# Tuning a minibinder against a Xenorhabdus transposase

An arginine stood out at this site on a Xenorhabdus transposase. It sat on a strand and faced a glutamate, an aspartate and another arginine from the 94-residue minibinder.

Target sequence, possibly one domain of the protein: MTTLKPIEAATNQDIQIEIREVYVVRGANRAYLSESGALNKLAYVRAQRQFNEEDRPSNFPAEEVIQEDGTPALRNGKMRPEFKKRHAQILEELKADVRQEREKIALRKKYSKAMNKINSLHETISELEIQIAKLD

Starting binder: GKKRYQFTIPVVLVVDDDGEERIAKANVTIVLDVDEDEDDPIELQIPVEITDENGVKHDVTVVVEYWPKDEPAANVDVRDENGEVLGSAIIKLE

Here is the predicted structure of the unmutated complex.
């Protein structure tokens, strides 16, 4: 339950406060609005670190481009094929890790529910034992 | 396909006024043309001259990073001549 902030109340909610999840990639000054975007960036960062350690270039040279309004800009070069392959490999590993963690969480929930049922049955058995003892 | 986006980023500048630092505000407006068919992440560095609220001109660089696929937003930084971030935004590409 969330209490309206003064700006929301005073404007009859014509101004609203919205809270959104963002995905922050650690060590990068970047945040992403989707899990996919964050995983892509993390895979890129990890692939780049690997190529740096191997003294291998990741991208072709930067290119000068002209925006449609005539403004010049510098665009980073395209990913080299071997770097693009490394990025894709790491991305798939990250996706698999996320799927595995989701699976673990789901299984832990099932286990917790099963334990609750066991505890409920133990309570029933304890009550029956008491009732049986009363007849003895 | 290709889509065009325009966005404005507020920035804060520190200027030297006879040995005293003071704050001046400015807005940076840029146009971004996005090729939705591009597979690679894109980073653009766009040199821009801006005019602050006091009429003083500054040279800045707008750095835009976006993923044409899989991310519905661009990361934008406005940087001074020393690379210091003057303002930033996440811009939805919808």
């Amino acid at each position: 339950m969330t209490t309206l902030k003064p700006i929301e109340a005073a404007t009859n909610q014509d101004i609203q406060i919205e809270i959104r999840e963002v995905y922050v990639v650690r060590g990068a000054n970047r945040a992403y609005l989707s899990e996919s975007g964050a995983l892509n960036k993390l895979a890129y960062v990890r692939a780049q670190r690997q190529f740096n350690e191997e003294d291998r270039p990741s991208n072709f040279p930067a290119e000068e481009v002209i925006q449609e309004d005539g403004t010049p800009a510098l665009r980073n070069g395209k990913m080299r094929p071997e770097f693009k392959k490394r990025h894709a490999q790491i991305l798939e590993e990250l996706k698999a890790d996320v799927r595995q963690e989701r699976e673990k969480i789901a299984l832990r929930k099932k286990y917790s529910k099963a334990m609750n049922k066991i505890n409920s049955l133990h309570e029933t058995i304890s009550e029956l034992e008491i009732q049986i003892a009363k007849l003895d | 396909g290709k889509k065009r986006y325009q966005f404005t980023i507020p920035v804060v500048l520190v200027v030297d006024d006879d040995g005293e630092e003071r704050i001046a505000k400015a807005n940076v407006t840029i146009v971004l043309d996005v090729d939705e068919d591009e597979d690679d992440p894109i980073e653009l560095q766009i040199p821009v001259e801006i005019t602050d609220e006091n009429g003083v001109k500054h040279d800045v660089t707008v750095v835009v990073e976006y993923w044409p696929k899989d991310e519905p937003a661009a990361n934008v930084d406005v940087r001074d001549e020393n690379g210091e971030v003057l303002g930033s935004a996440i811009i939805k590409l919808e």

All structures and binding changes here came from a computational model, and none was measured.

That arginine was the target's Arg30. Nearby, binder Trp67 lay against a target helix, while binder strand 3 paired with the target's backbone at Leu74 and Asn76. Each candidate was built on the baseline, meaning the best design so far, and its changes were kept only if it did better.

## E43A/I46G/D70P

For E43A/I46G/D70P, the predicted consequence was much worse binding. Ala43 kept its backbone pairing with target Asn76, but Pro70 traded a backbone hydrogen bond to target Ser34 for packing on the helix. Glycine may also have loosened strand 3.

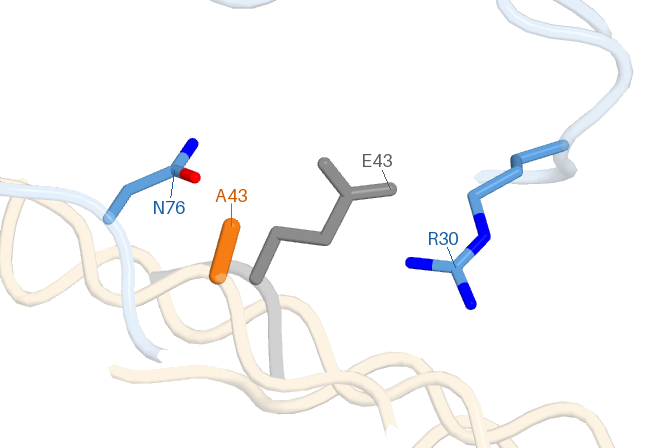
E43A beside target Arg30 and Asn76, with the old side chain gray, the new one orange and target residues blue. Dashes in these pictures mark polar contacts in a single prediction; the text counts only contacts that most of the models share.

## I42P/L44Q/R79E

I42P/L44Q/R79E was expected to weaken binding greatly, and no reliable complex emerged. Binder Ile42 and Leu44 had both rested against target Arg75. Proline suits strands poorly and glutamine is polar, which may have outweighed any benefit from placing an acid near target Arg30.

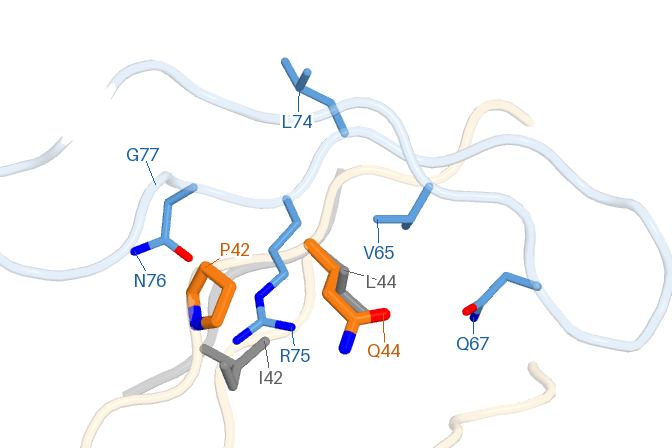
L44Q and I42P, laid onto the baseline's pose, near target Leu74, Arg75 and Asn76.

## E43D/D70E/N75I

With E43D/D70E/N75I, engagement with the target looked likely to be badly impaired. Asp43 held the strand pairing, and Glu70 hydrogen-bonded to target Ser36 and Asn40. However, Ile75 could not make asparagine's hydrogen bond to the target's Ala31 backbone, and binder Trp67 came away from target Lys41 and Tyr44.

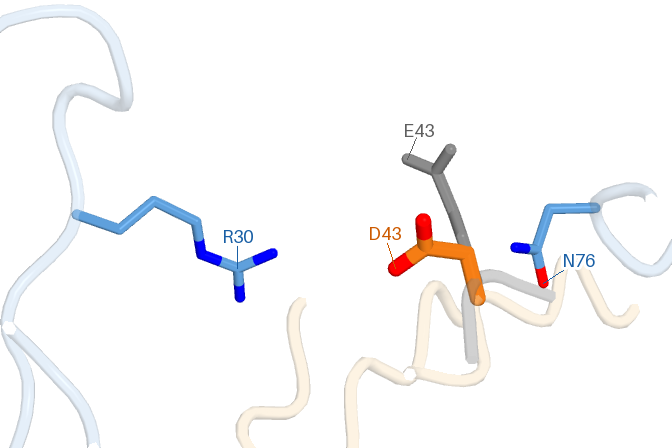
E43D beside target Arg30 and Asn76.

## Q45L/P72Y/D77Y

The modelled result of Q45L/P72Y/D77Y was worse binding. Leu45 kept only its backbone pairing with target Leu74, and Tyr72 found no lasting partner. Tyr77 hydrogen-bonded to target Arg30 and packed against it, but a neutral ring was probably a poor substitute for the aspartate's salt bridge.

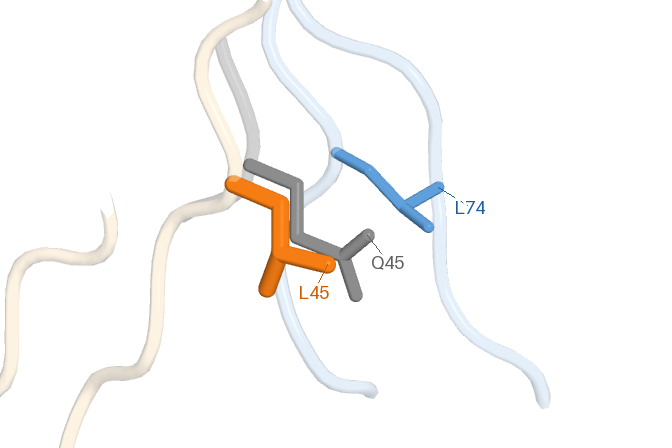
Q45L beside target Leu74.

## P41Q/I46R/P47E

P41Q/I46R/P47E was expected to weaken binding. Gln41 hydrogen-bonded to target Asn76 and Arg46 to target Thr71, while Glu47 made no stable contact. Those new bonds apparently did not repay the loss of binder Pro41's nonpolar packing against target Tyr44 and Met79.

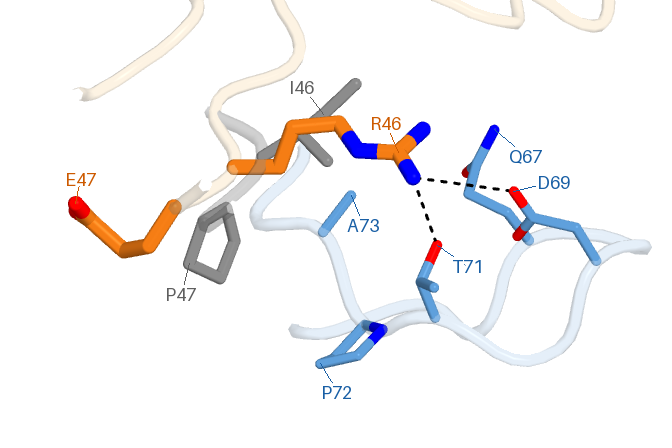
I46R and P47E near target Gln67, Thr71, Pro72 and Ala73.

## L44F/Q45R/N75K

Once the binder took on L44F/Q45R/N75K, its predicted engagement fell sharply, with no dependable pose to inspect. Leu44 and Gln45 had lain along target Arg75 and Leu74. Lysine replaced an asparagine that touched target Arg30, so charge repulsion was one plausible cause.

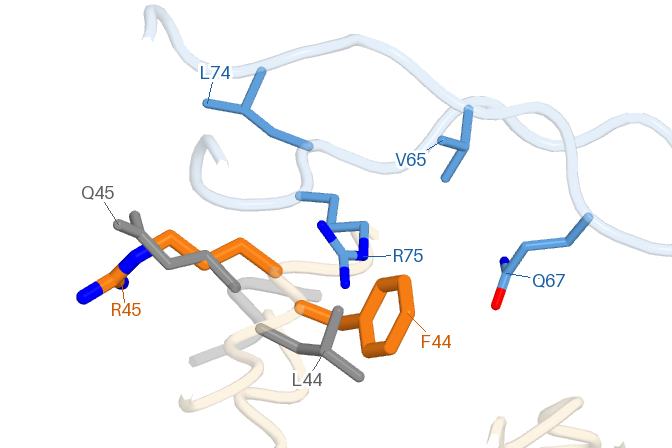
L44F and Q45R near target Val65, Gln67, Leu74 and Arg75.

## E43R/Q45M/E65D

For E43R/Q45M/E65D, the computed outcome was far worse binding. Strand pairing survived, but Arg43 brought a positive charge close to target Arg30. Binder Glu65 had formed salt bridges with target Arg30 and Lys41 and a hydrogen bond to Tyr32. Aspartate, one carbon shorter, reached only Arg30.

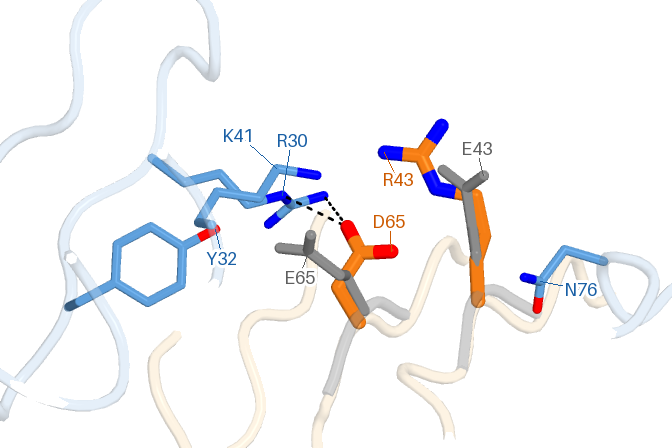
E43R and E65D with target Arg30, Tyr32, Lys41 and Asn76.

## P41L/L44F/N75S

P41L/L44F/N75S was predicted to weaken binding. Phe44 fitted against target Arg75 and added Val65, so the ring could be accommodated. Leu41 kept target Tyr44 but lost Met79. Ser75 only grazed target Arg30 and Ala31, seemingly too short to replace the asparagine.

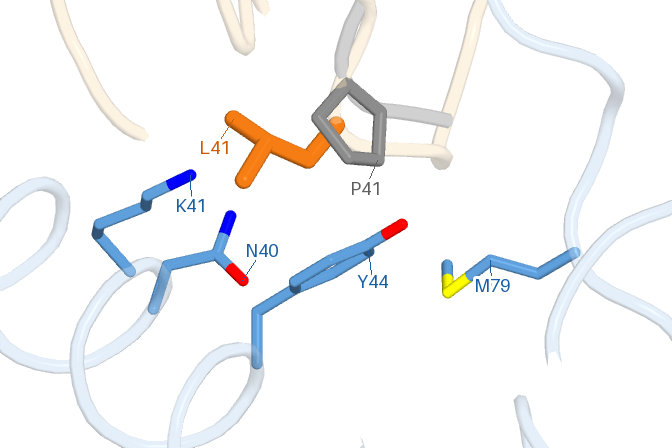
P41L near target Asn40, Lys41, Tyr44 and Met79.

## D39E/D77V/R79T

With D39E/D77V/R79T, engagement was likely to be impaired. Thr79 removed a like charge from beside target Arg30, but Val77 gave up the salt bridge to that same arginine. Glu39 found no regular partner. Losing the attraction may have cost more than relieving the repulsion gained.

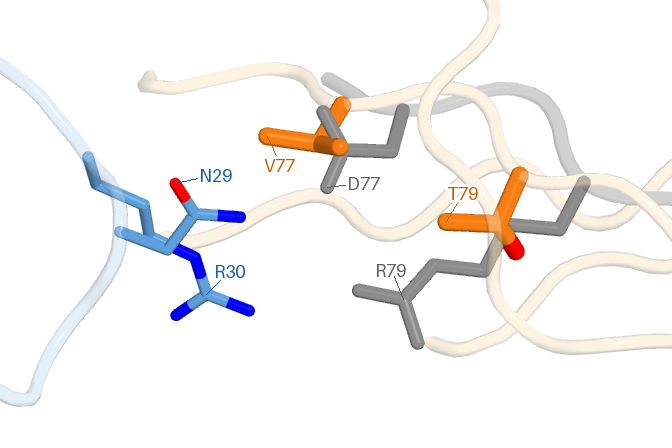
D77V and R79T near target Asn29 and Arg30.

## I46M/E71P/I90T

The predicted consequence of I46M/E71P/I90T was much worse binding, and the model could not place the binder with confidence. Binder Glu71 had hydrogen-bonded to the target's Leu33 backbone and to Ser34, which a proline side chain cannot do. Threonine also made position 90 more polar, where isoleucine had covered target Ala31 and Leu33.

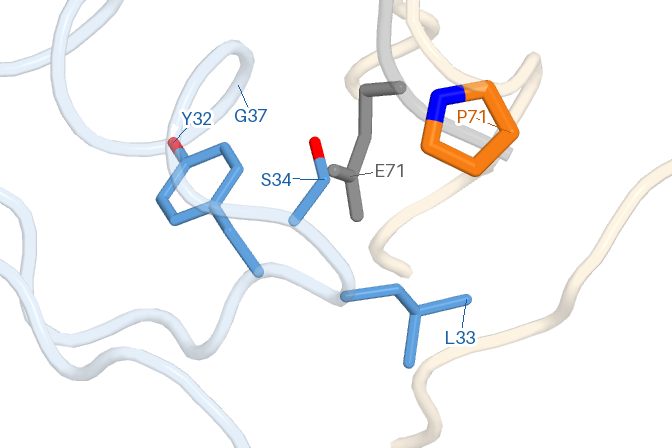
E71P near target Tyr32, Leu33, Ser34 and Gly37.

## D39T/D40G/N75H

D39T/D40G/N75H was expected to weaken binding severely. Thr39 remained peripheral, while Gly40 surrendered the aspartate's salt bridge to target Lys84 and its hydrogen bond to the Met79 backbone. His75 packed against target Arg30 and Tyr32 but missed the bond to Ala31, so separate parts of the interface lost polar anchors together.

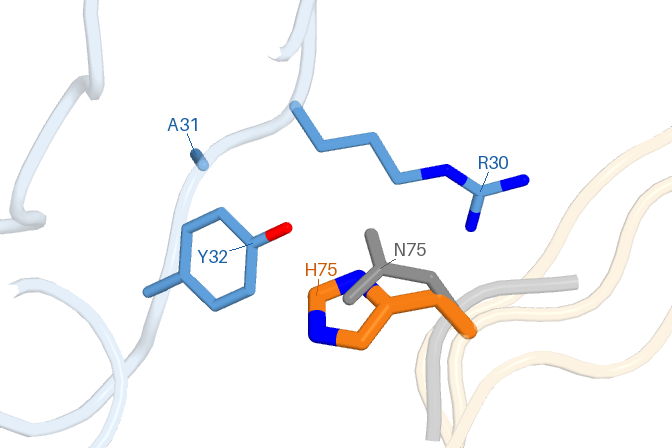
N75H beside target Arg30, Ala31 and Tyr32.

## E38D/D40Y/N75P

When the binder carried E38D/D40Y/N75P, its modelled engagement was impaired. The shorter Asp38 still reached target Lys78 but no longer Arg75. Tyr40 lay against target Lys78 and Met79 at the price of the Lys84 salt bridge, and Pro75 lost consistent contact with the target.

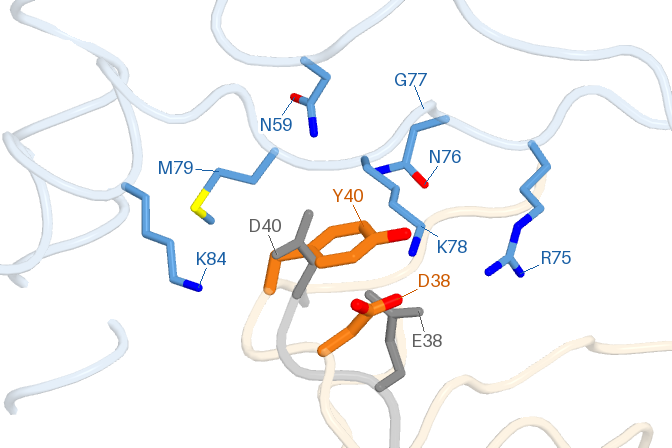
D40Y and E38D near target Arg75, Lys78, Met79 and Lys84.

## I46V/W67N/E71D

For I46V/W67N/E71D, the prediction was worse binding. Asp71 reproduced the glutamate's contacts, and Val46 stayed at the margin. The likeliest cause was Asn67, which merely brushed target Asn40, whereas tryptophan's broad ring had covered Asn40, Lys41, Tyr44 and His87.

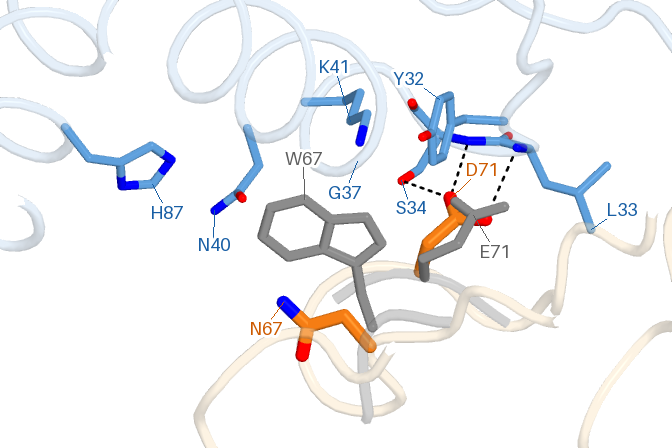
E71D and W67N near target Tyr32, Leu33, Ser34, Asn40, Lys41 and His87.

## Q6V/P41M/D70A

Q6V/P41M/D70A was expected to improve binding, and it became the baseline. Ala70 kept the backbone hydrogen bond to target Ser34, added backbone bonds to Ser36 and Gly37, and packed against Asn40. A small side chain plausibly let the loop settle onto the start of the helix. Met41 retained target Tyr44 but not Met79, and Val6 stayed clear of the target. No change was tested alone, so the credit could not be divided.

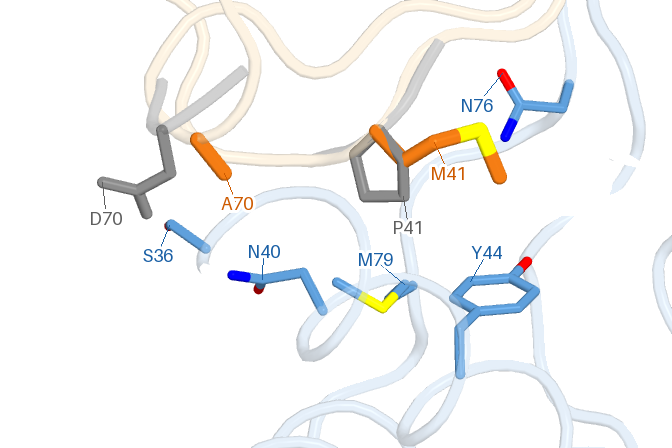
D70A and P41M near target Ser36, Asn40, Tyr44, Asn76 and Met79.

## V31T/N75H/K92E

With V31T/N75H/K92E, engagement looked likely to be impaired. Glu92 turned a repulsion with target Arg20 into a salt bridge, His75 kept the bond to target Ala31 this time, and Thr31 hardly touched the target. Binder Glu65 lost its packing against target Lys41, but the contacts did not clearly explain the decline.

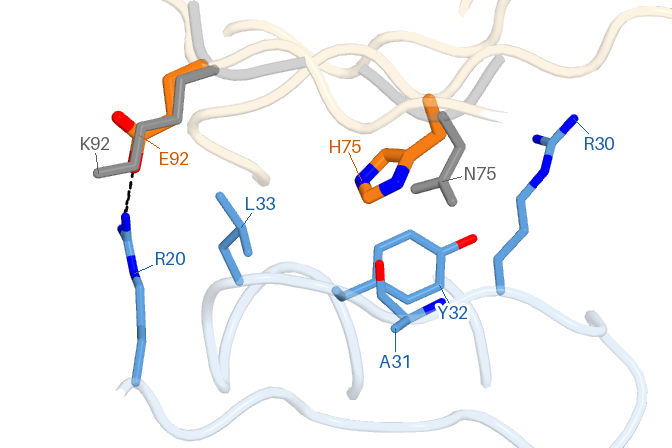
N75H and K92E with target Arg20, Arg30, Ala31, Tyr32 and Leu33.

## V31R/I42V/E71L

The computed result of V31R/I42V/E71L was far worse binding. Arg31 made a backbone bond to target Gln67, and Val42 still met target Arg75. Leu71, however, lost the glutamate's hydrogen bonds to target Leu33 and Ser34. Neighboring Ala70 also let go of target Ser34 and Gly37, suggesting that these loop positions worked together.

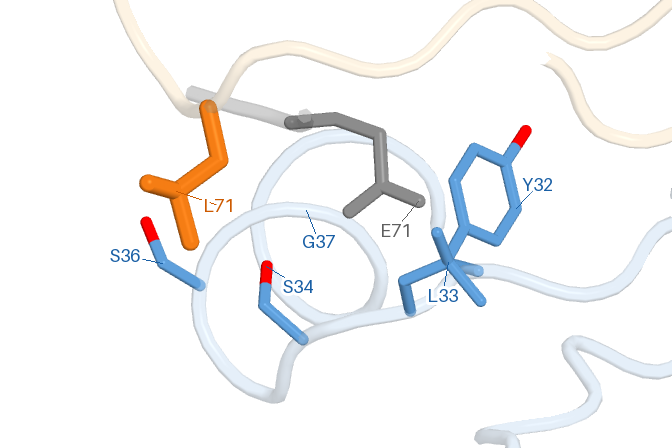
E71L near target Tyr32, Leu33, Ser34, Ser36 and Gly37.

## E43D/A70L/E71D

E43D/A70L/E71D was predicted to weaken binding greatly, and the binder shifted on the target. Asp43 stayed paired with target Asn76, but Leu70 lost alanine's backbone bonds and Asp71 made no lasting contact. Since Asp71 had held its contacts earlier, the bulkier leucine may have pushed the loop away.

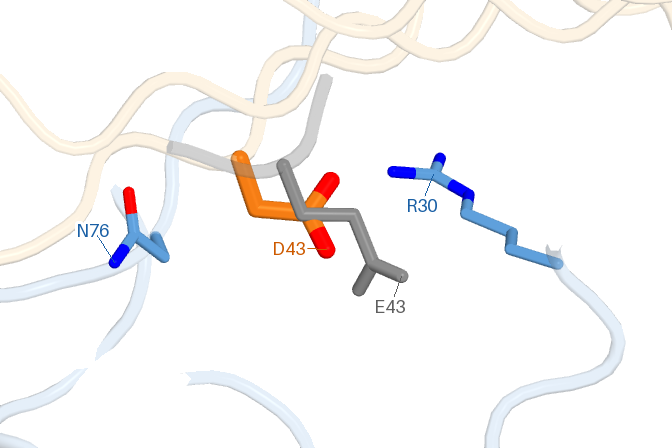
E43D with target Arg30 and Asn76.

## E65Y/E71V/N75V

Once the binder took on E65Y/E71V/N75V, its expected engagement dropped steeply, leaving no trustworthy pose. The original side chains had all made polar contacts along the target stretch from Arg30 to Ser34. Tyrosine lacked the charge for a salt bridge, and the valine side chains could not hydrogen-bond.

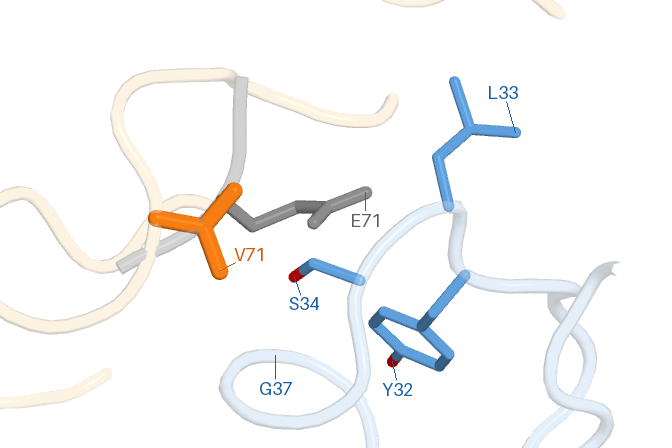
E71V near target Tyr32, Leu33, Ser34 and Gly37.

## A26K/E49V/K92E

For A26K/E49V/K92E, the predicted consequence was better binding, and these changes were carried forward. Glu92 again formed a salt bridge with target Arg20 while still packing against Leu33. Elsewhere, binder Asp39 gained a salt bridge to target Lys84, and binder Arg4 lost one to target Glu68. Lys26 and Val49 had no regular target contact, so the charge reversal was the most direct explanation. It was never isolated, though, and it had not been enough alongside V31T/N75H.

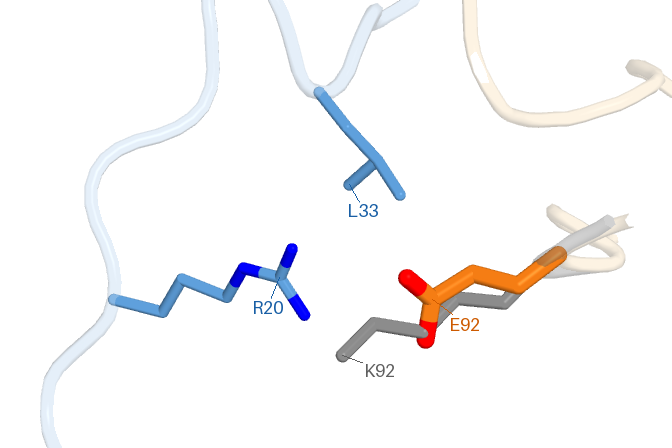
K92E beside target Arg20 and Leu33.

## What this target wants from a binder

The best design overall carried Q6V/A26K/P41M/E49V/D70A/K92E. It had a confidently modelled interface and was predicted to bind far better than the start.

Final binder: GKKRYVFTIPVVLVVDDDGEERIAKKNVTIVLDVDEDEDDMIELQIPVVITDENGVKHDVTVVVEYWPKAEPAANVDVRDENGEVLGSAIIELE

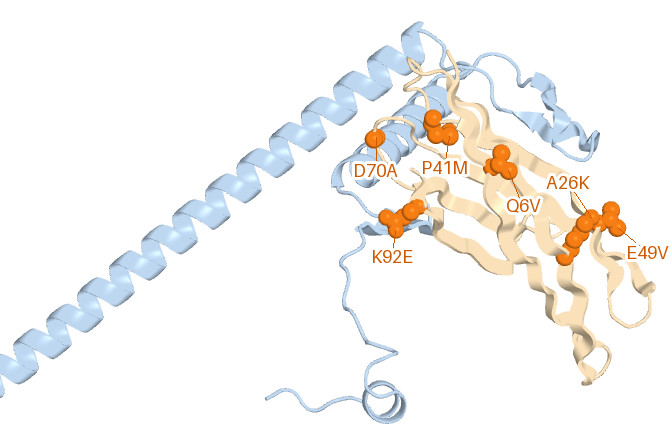
The whole final complex, with the target pale blue, the binder pale orange and side chains that differ from the start as orange spheres.

The predictions favored acids facing the target's basic residues: binder Glu65 against Arg30 and Lys41, Asp77 against Arg30, Glu38 against Arg75, Asp40 against Lys84 and, more tentatively, Glu92 against Arg20. Reach appeared to matter, because aspartate at 38 or 65 lost partners.

They also favored a small residue at binder position 70, glutamate at 71 and asparagine at 75, which together hydrogen-bonded to the target between Ala31 and Gly37. Every candidate that changed 71 or 75 did worse, although other changes always came with them. The preferred packing came from a large aromatic at 67 against the helix, and from nonpolar side chains at 41 against target Tyr44, at 42 and 44 against Arg75, and at 90 over Ala31 and Leu33. Positions 43 and 45 supplied backbone pairing with target Asn76 and Leu74.

The predictions argued against adding positive charge near target Arg30, putting proline or glycine into strand 3, enlarging position 70, shrinking Trp67, or exchanging the polar anchors for side chains that could only pack.